# Interface mutations in a nanobody against a HicB-like antitoxin

The target was a HicB-like antitoxin domain-containing protein.

Target sequence: MRKIKITAELIPAEEGGYVVYCPELDITTEGETIAEAIEMLKDAAKGYIEVVGIENIPHFSEKIVKEELELVVNG

Starting nanobody, numbered sequentially rather than by an antibody scheme: AVQLQASGGGFVQPGGSLRLSCAASGFTSAVYAMGWFRQAPGKEREFVSSILNLRGRTNYADSVKGRFTISRDNSKNTVYLQMNSLRAEDTATYYCAKSTVYTLRKYYDYWGQGTQVTVSS

Computed backbone of the complex, before any changes:
């Protein structure tokens, strides 16, 4: 039994709910609440790892770097 | 190119059964949903049922729960919709759809051509 860490990037959708991206596995899910969106990501990640095998998943060691950028646009 | 081919439609009496099939090709995503939607003339397309590819979780519109069953055949990349206890209100064109989002009902971007289901006396 192994514990692994994955990232959930949640983006609120204009029509309600959240779209969730996991960069480590390249998986996108959605849910109507944050809790549901996270549970959908966990379900997808578990299923993906069961199919592929944890030993066949690329490194989790790379740290995700996040930067916030400001753009000047016309408008 | 992603292709979705739906089949199995036809004419059936109320109370009867039909089984729809959707064969998918050209997909490379390991995580996806497939589903069925339907549209009657003059009405908006509506969700019928979906199935997630990894763990087989299913979802159904309230109007079809207990009567329709979605399933899939991993070896053939095919989903099925078993429709029992059909009613006149089930008459519609049925579309197979796929999403690369792990979703129950939203974000379906790939669509098949549809197959006609007609329920009439």
């Amino acid at each position: 039994m192994r514990k692994i860490k994955i990232t959930a990037e949640l983006i609120p959708a204009e029509e309600g709910g959240y779209v969730v991206y996991c960069p480590e596995l390249d998986i996108t899910t959605e849910g109507e609440t944050i809790a549901e969106a996270i549970e959908m990501l966990k379900d997808a990640a578990k299923g993906y790892i069961e199919v592929v095998g944890i030993e066949n998943i690329p490194h989790f060691s790379e740290k995700i770097v996040k930067e916030e950028l400001e753009l000047v646009v016309n408008g | 190119a992603v292709q979705l081919q739906a089949s199995g439609g036809g004419f059936v009496q109320p109370g009867g059964s039909l089984r729809l099939s959707c064969a998918a090709s050209g997909f490379t995503s390991a995580v996806y949903a497939m589903g069925w939607f339907r549209q009657a003339p003059g009405k908006e397309r509506e969700f019928v049922s979906s199935i997630l590819n990894l763990r087989g979780r299913t979802n159904y519109a309230d109007s079809v729960k207990g009567r329709f069953t979605i399933s899939r055949d991993n070896s053939k990349n095919t989903v099925y919709l078993q429709m029992n206890s059909l009613r006149a209100e089930d008459t519609a064109t049925y579309y197979c759809a796929k999403s690369t989002v792990y979703t129950l009902r939203k974000y379906y971007d790939y669509w098949g051509q549809g197959t006609q289901v007609t329920v009439s006396s």

All structures and binding outcomes described here were predicted by computation, and none was measured.

## The CDR3 and CDR2 contacts

The first step combined V101K and Y107V in CDR3. Val101 had rested on target Thr28, Thr29 and Glu30, while Tyr107 touched target Val19 and Glu30 and hydrogen-bonded to Glu15. With these mutations, the binder was expected to bind less tightly, so the starting sequence remained the working design. The variant could not be placed reliably, and neither mutation could be blamed alone.

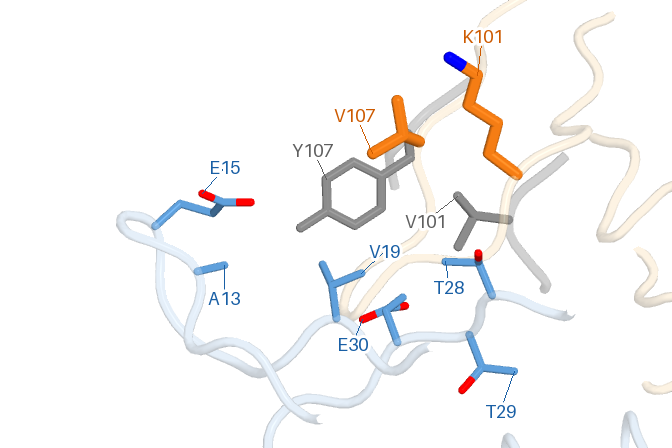
V101K and Y107V overlaid on the earlier pose near target Glu15, Val19 and Glu30, with old side chains gray, new ones orange and target residues blue. Throughout, dashed lines are the polar contacts of just the one model drawn; the text counts only contacts that most of the models share.

L54K and R55H altered CDR2, where Leu54 lay against Ala44, Gly47 and Tyr48 of the target helix and Arg55 formed salt bridges with target Asp43 and Glu50. The pair weakened predicted affinity. No dependable structure emerged, although a charged lysine plausibly suited the nonpolar patch poorly.

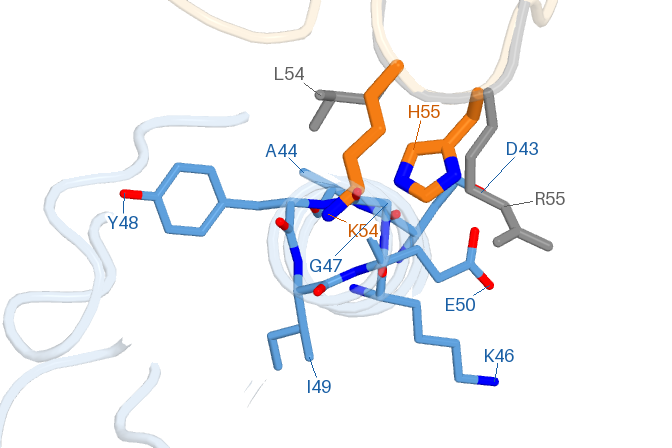
L54K and R55H overlaid on the earlier pose near target Asp43, Tyr48 and Glu50.

K106R replaced a CDR3 lysine that touched target Glu30 and paired with Glu32. On this prediction, the mutation would make binding little different, and it was not kept. Its geometry was uncertain, but retaining the positive charge may have sufficed.

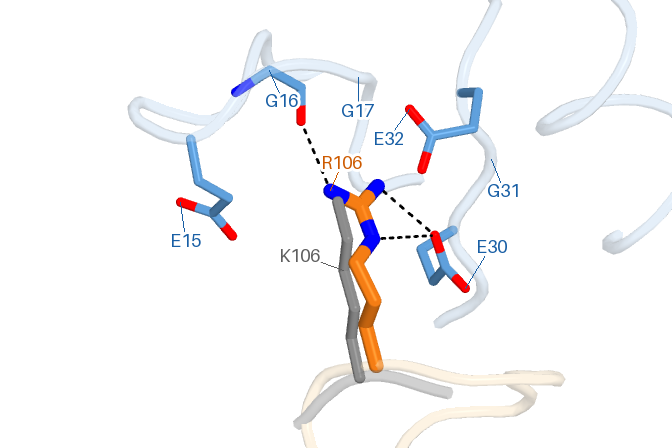
K106R beside target Glu30 and Glu32.

L54I changed the branching of the side chain against target Ala44, Gly47 and Tyr48. The modelled complex held about as tightly as that of the working design, which kept Leu54. Isoleucine met target Val51 instead of Ala44, apparently an even hydrophobic trade.

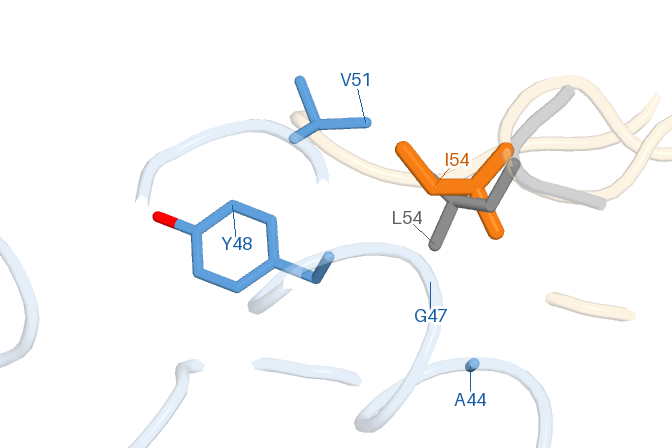
L54I beside target Ala44, Gly47, Tyr48 and Val51.

R55S removed the arginine that touched target Gly47 and bridged to Asp43 and Glu50. It left the nanobody a stronger predicted binder and was carried forward. Ser55 hydrogen-bonded to target Asp43, and this short side chain may have cost less to immobilize than a flexible arginine.

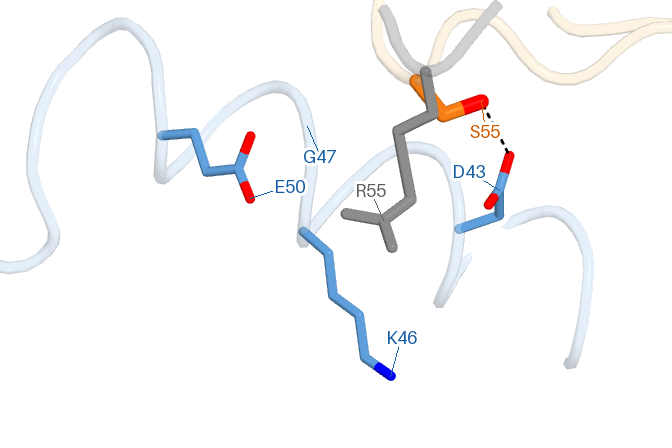
R55S beside target Asp43, Gly47 and Glu50.

## CDR3 between the target strand and helix

The next step paired Y102V with K106H. Tyr102 had made a backbone hydrogen bond with target Thr28, nestled against Thr29, Met40, Asp43 and Ala44, and hydrogen-bonded to Asp43. Lys106 engaged target Glu30, Glu32 and the Gly16 backbone. With both mutations, the binder was expected to bind far less tightly. No reliable arrangement was found, and the two effects could not be separated.

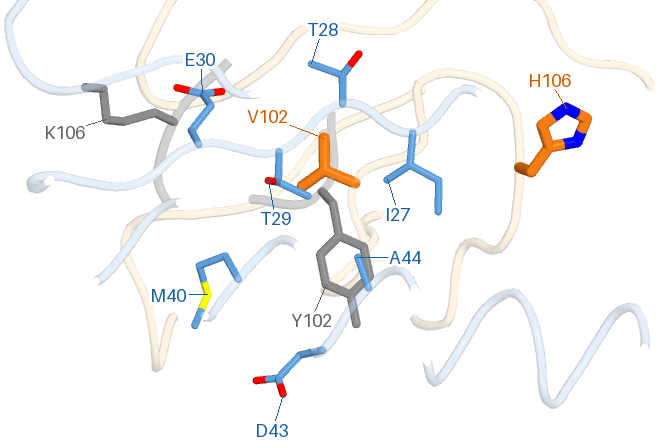
Y102V and K106H with target Thr28, Glu30, Met40 and Asp43.

Y102F removed only the hydroxyl from the tyrosine that bonded to target Asp43. The mutation greatly weakened predicted affinity. Although the new contacts were unresolved, this suggested that the ring alone was insufficient and the hydrogen bond mattered.

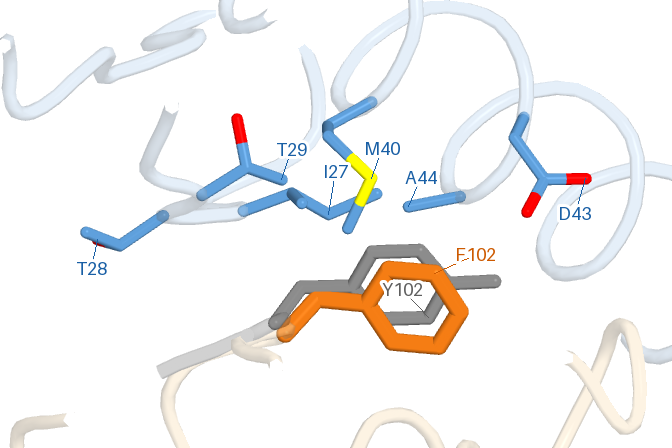
Y102F beside target Thr28, Met40 and Asp43.

Y102N and T103E replaced that same tyrosine and the neighbouring threonine, which hydrogen-bonded to target Glu30. On this prediction, they would make binding much weaker. The model gave no trustworthy placement, but asparagine probably lacked tyrosine's reach, and glutamate may have been repelled by Glu30.

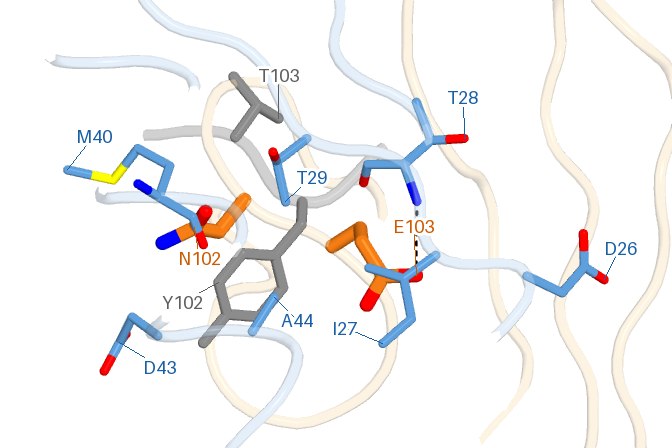
Y102N and T103E with target Thr28, Met40 and Asp43.

## Around target Met40 and the glutamates

A30I in CDR1 accompanied L104Y in CDR3. Ala30 had no consistent target contact in the working design, whereas Leu104 leaned on target Met40. The resulting complex was predicted to hold more tightly, and both mutations were retained.

Tyr104 still met Met40, and Ile30 had no stable partner at this stage. Elsewhere, binder Arg57 gained a salt bridge with target Asp43, and binder Tyr107 lost its packing against Glu15. A broader ring over methionine or the new bridge may have helped, but neither mutation was tested alone.

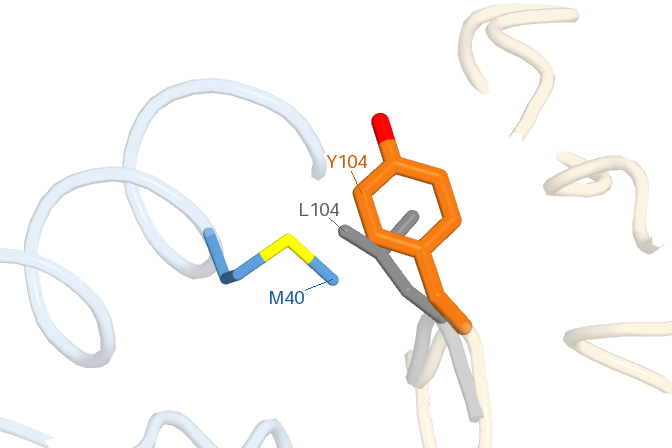
L104Y beside target Met40.

Y107F took the hydroxyl from a tyrosine that bonded to target Glu15 and lay over Val19 and Glu30. It left the nanobody a weaker predicted binder. Phenylalanine preserved the ring contacts, pointing to the lost hydrogen bond as the likely cause.

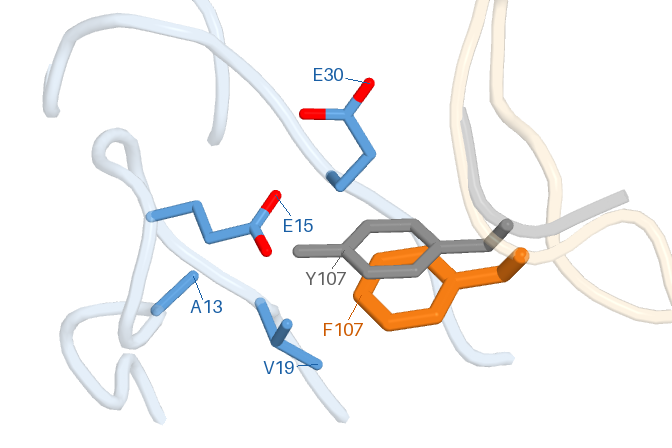
Y107F beside target Glu15, Val19 and Glu30.

L52A shortened a CDR2 leucine touching target Met40, while Y107N removed the ring over target Val19 and Glu30. With this pair, the binder was expected to bind far less tightly. Its position was uncertain, though lost nonpolar surface at either site could have contributed.

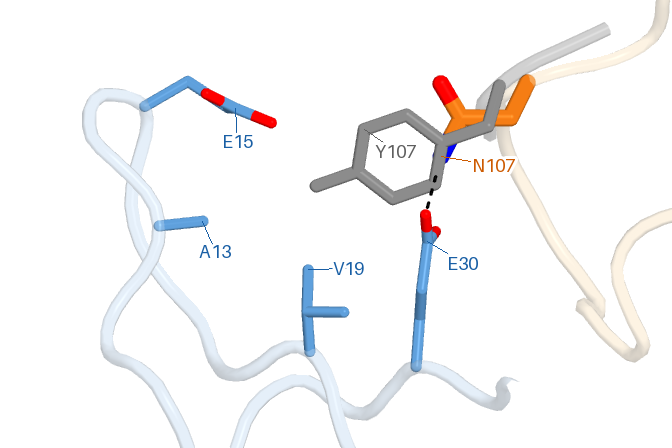
Y107N beside target Glu15, Val19 and Glu30.

K106M placed an uncharged chain of similar size where lysine had touched target Glu30 and bonded to Glu32 and the Gly16 backbone. Predicted affinity fell sharply. No contacts could be assigned with confidence, but methionine's inability to form either polar interaction was the probable reason.

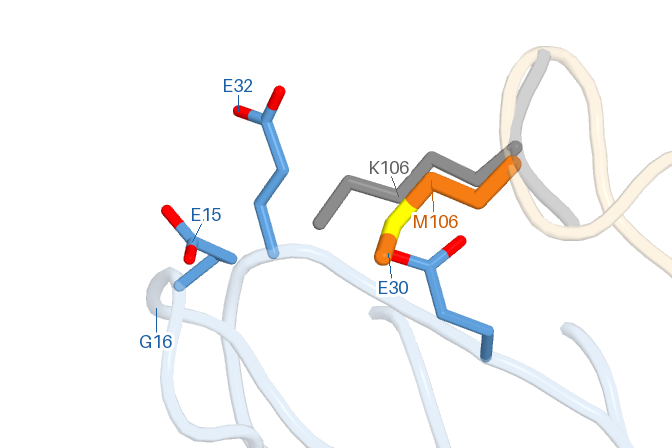
K106M beside target Gly16, Glu30 and Glu32.

L52A was then combined with K106R, changing the leucine on target Met40 and the lysine paired with target Glu32. On this prediction, the combination would make binding much weaker. The complex was poorly defined. Because K106R had been roughly neutral, albeit in an earlier design, suspicion fell mainly on the loss of Leu52.

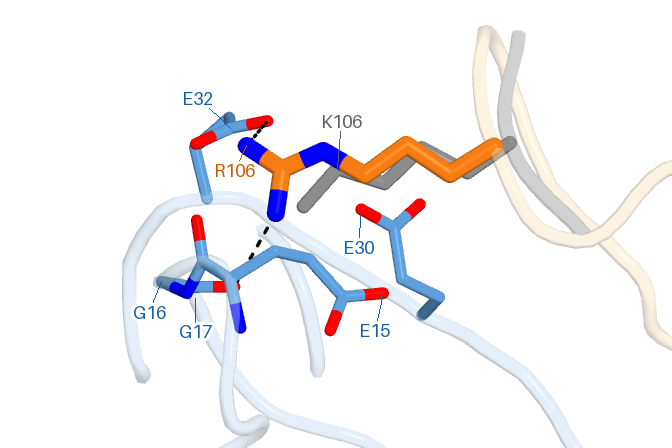
K106R beside target Gly16, Glu30 and Glu32.

Y102V and Y107L put aliphatic residues in place of the tyrosines bonded to target Asp43 and Glu15, respectively. The modelled complex held far less tightly than that of the working design. It adopted no dependable geometry, but the result agreed with the earlier cost of removing either hydroxyl.

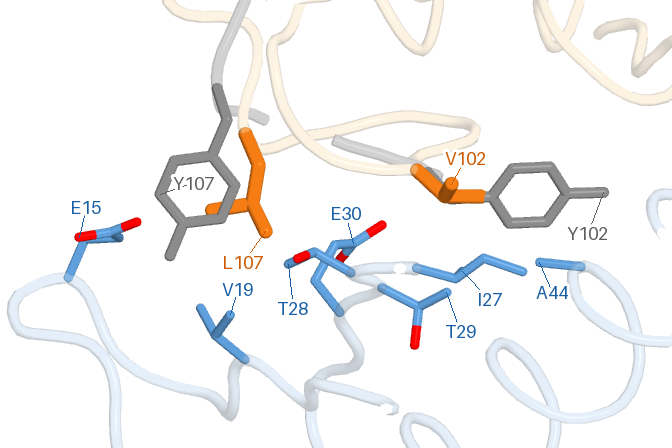
Y102V and Y107L with target Glu15, Val19, Thr28 and Ala44.

## The helix face and target Glu30

L54F and S55N enlarged the leucine against target Ala44, Gly47 and Tyr48 and the serine bonded to target Asp43. They left the nanobody a weaker predicted binder. Phe54 additionally reached target Val51, and Asn55 kept the hydrogen bond, but binder Leu52 and Arg57 lost their packing against target Met40 and Asp43, respectively. The added bulk may have displaced the rest of CDR2.

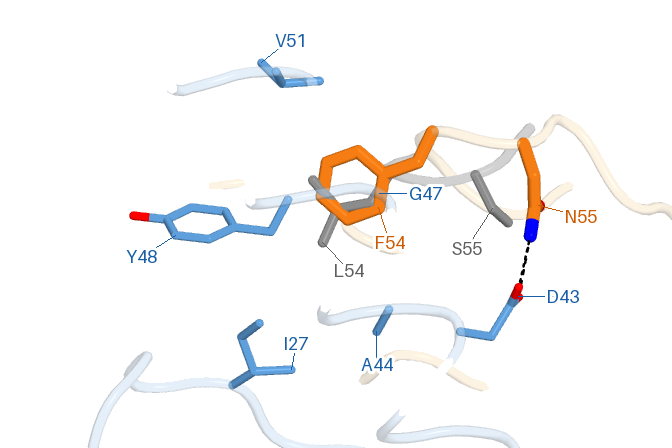
L54F and S55N with target Asp43, Tyr48 and Val51.

L54F next accompanied T103N, altering the same helix contact and the threonine bonded to target Glu30. With these mutations, the binder was expected to bind far less tightly. No reliable structure explained the loss, although its size hinted that asparagine fitted position 103 poorly.

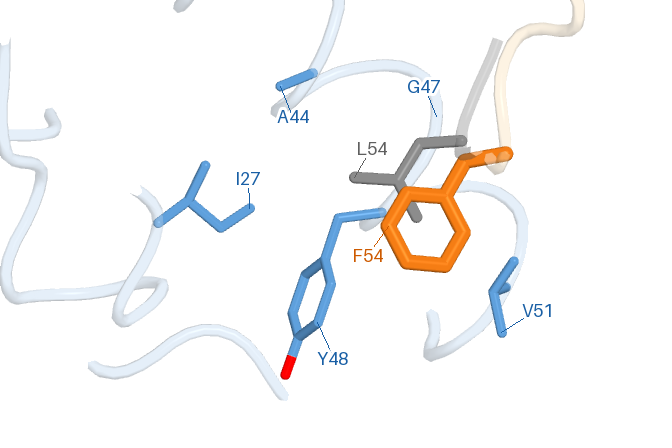
L54F overlaid on the earlier pose near target Ala44, Tyr48 and Val51.

T100D and T103S changed two CDR3 threonines, of which Thr100 had no persistent target contact and Thr103 both touched and hydrogen-bonded to target Glu30. The pair improved predicted affinity and entered the working design. Asp100 only grazed target Thr28, while Ser103 kept the hydrogen bond without the packing. These contacts did not explain the gain, and neither mutation could be credited alone.

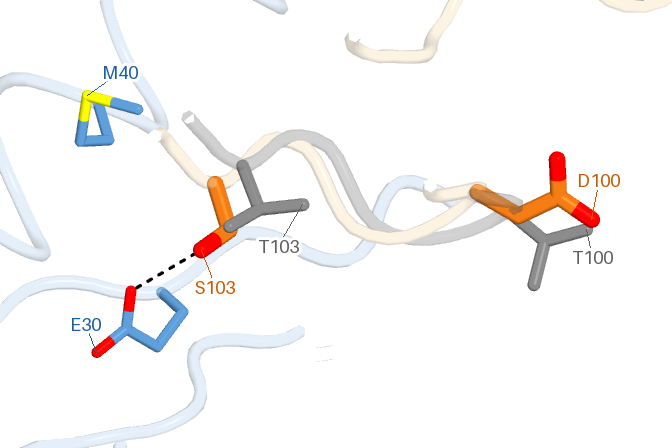
T100D and T103S with target Glu30 and Met40.

S103N and K106H replaced the serine bonded to target Glu30 and the lysine that now bridged target Glu30 and Glu32 while bonding to the Gly16 backbone. On this prediction, they would make binding much weaker. Both new residues still touched Glu30, but their predecessors' hydrogen bonds and salt bridges were gone, which probably accounted for the loss.

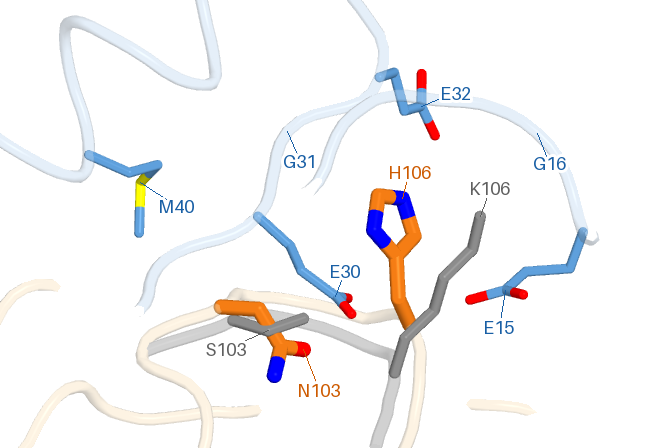
S103N and K106H with target Gly16, Glu30 and Glu32.

## The interface as a whole

The best design carried A30I, R55S, T100D, T103S and L104Y. It was predicted to bind far more tightly than the starting nanobody, with moderate confidence in the modelled interface.

Final sequence: AVQLQASGGGFVQPGGSLRLSCAASGFTSIVYAMGWFRQAPGKEREFVSSILNLSGRTNYADSVKGRFTISRDNSKNTVYLQMNSLRAEDTATYYCAKSDVYSYRKYYDYWGQGTQVTVSS

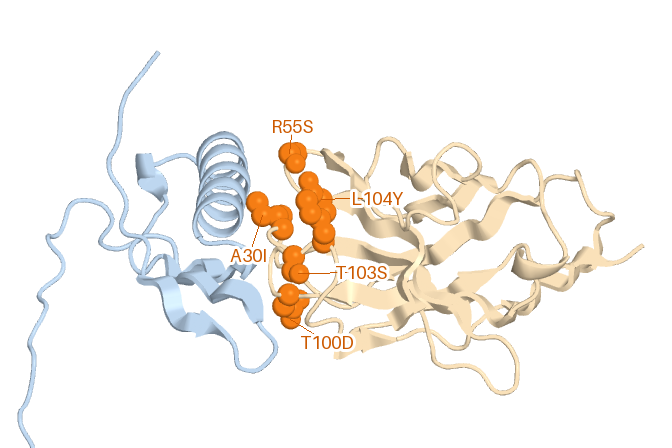
The final complex, with the target pale blue, the binder pale orange and side chains that differ from the start as orange spheres.

The predictions favored a binder anchored through CDR3. Tyr102 paired its backbone with target Thr28 and Glu30 and offered a hydroxyl to Asp43, while position 106 called for a positive charge beside target Glu30 and Glu32. Tyrosine was also preferred at 107, over target Val19 and Glu30, although its bond to Glu15 was absent from the final model. A small hydroxyl residue suited 103, and Val101 lay along the target strand.

Against the target helix, the favored design placed Leu52 and Tyr104 on target Met40, Leu54 near Gly47 and Tyr48, and Ile30 and Val31 against Tyr48, with isoleucine about equally acceptable at 54. Serine was preferred to arginine at 55, sharing target Asp43 with binder Arg57.

The predictions disfavored removing the hydroxyl from binder Tyr102 or Tyr107 and neutralizing Lys106. On the less direct evidence of paired mutations, they also argued against shortening Leu52, placing lysine or phenylalanine at 54, and putting asparagine or glutamate at 103.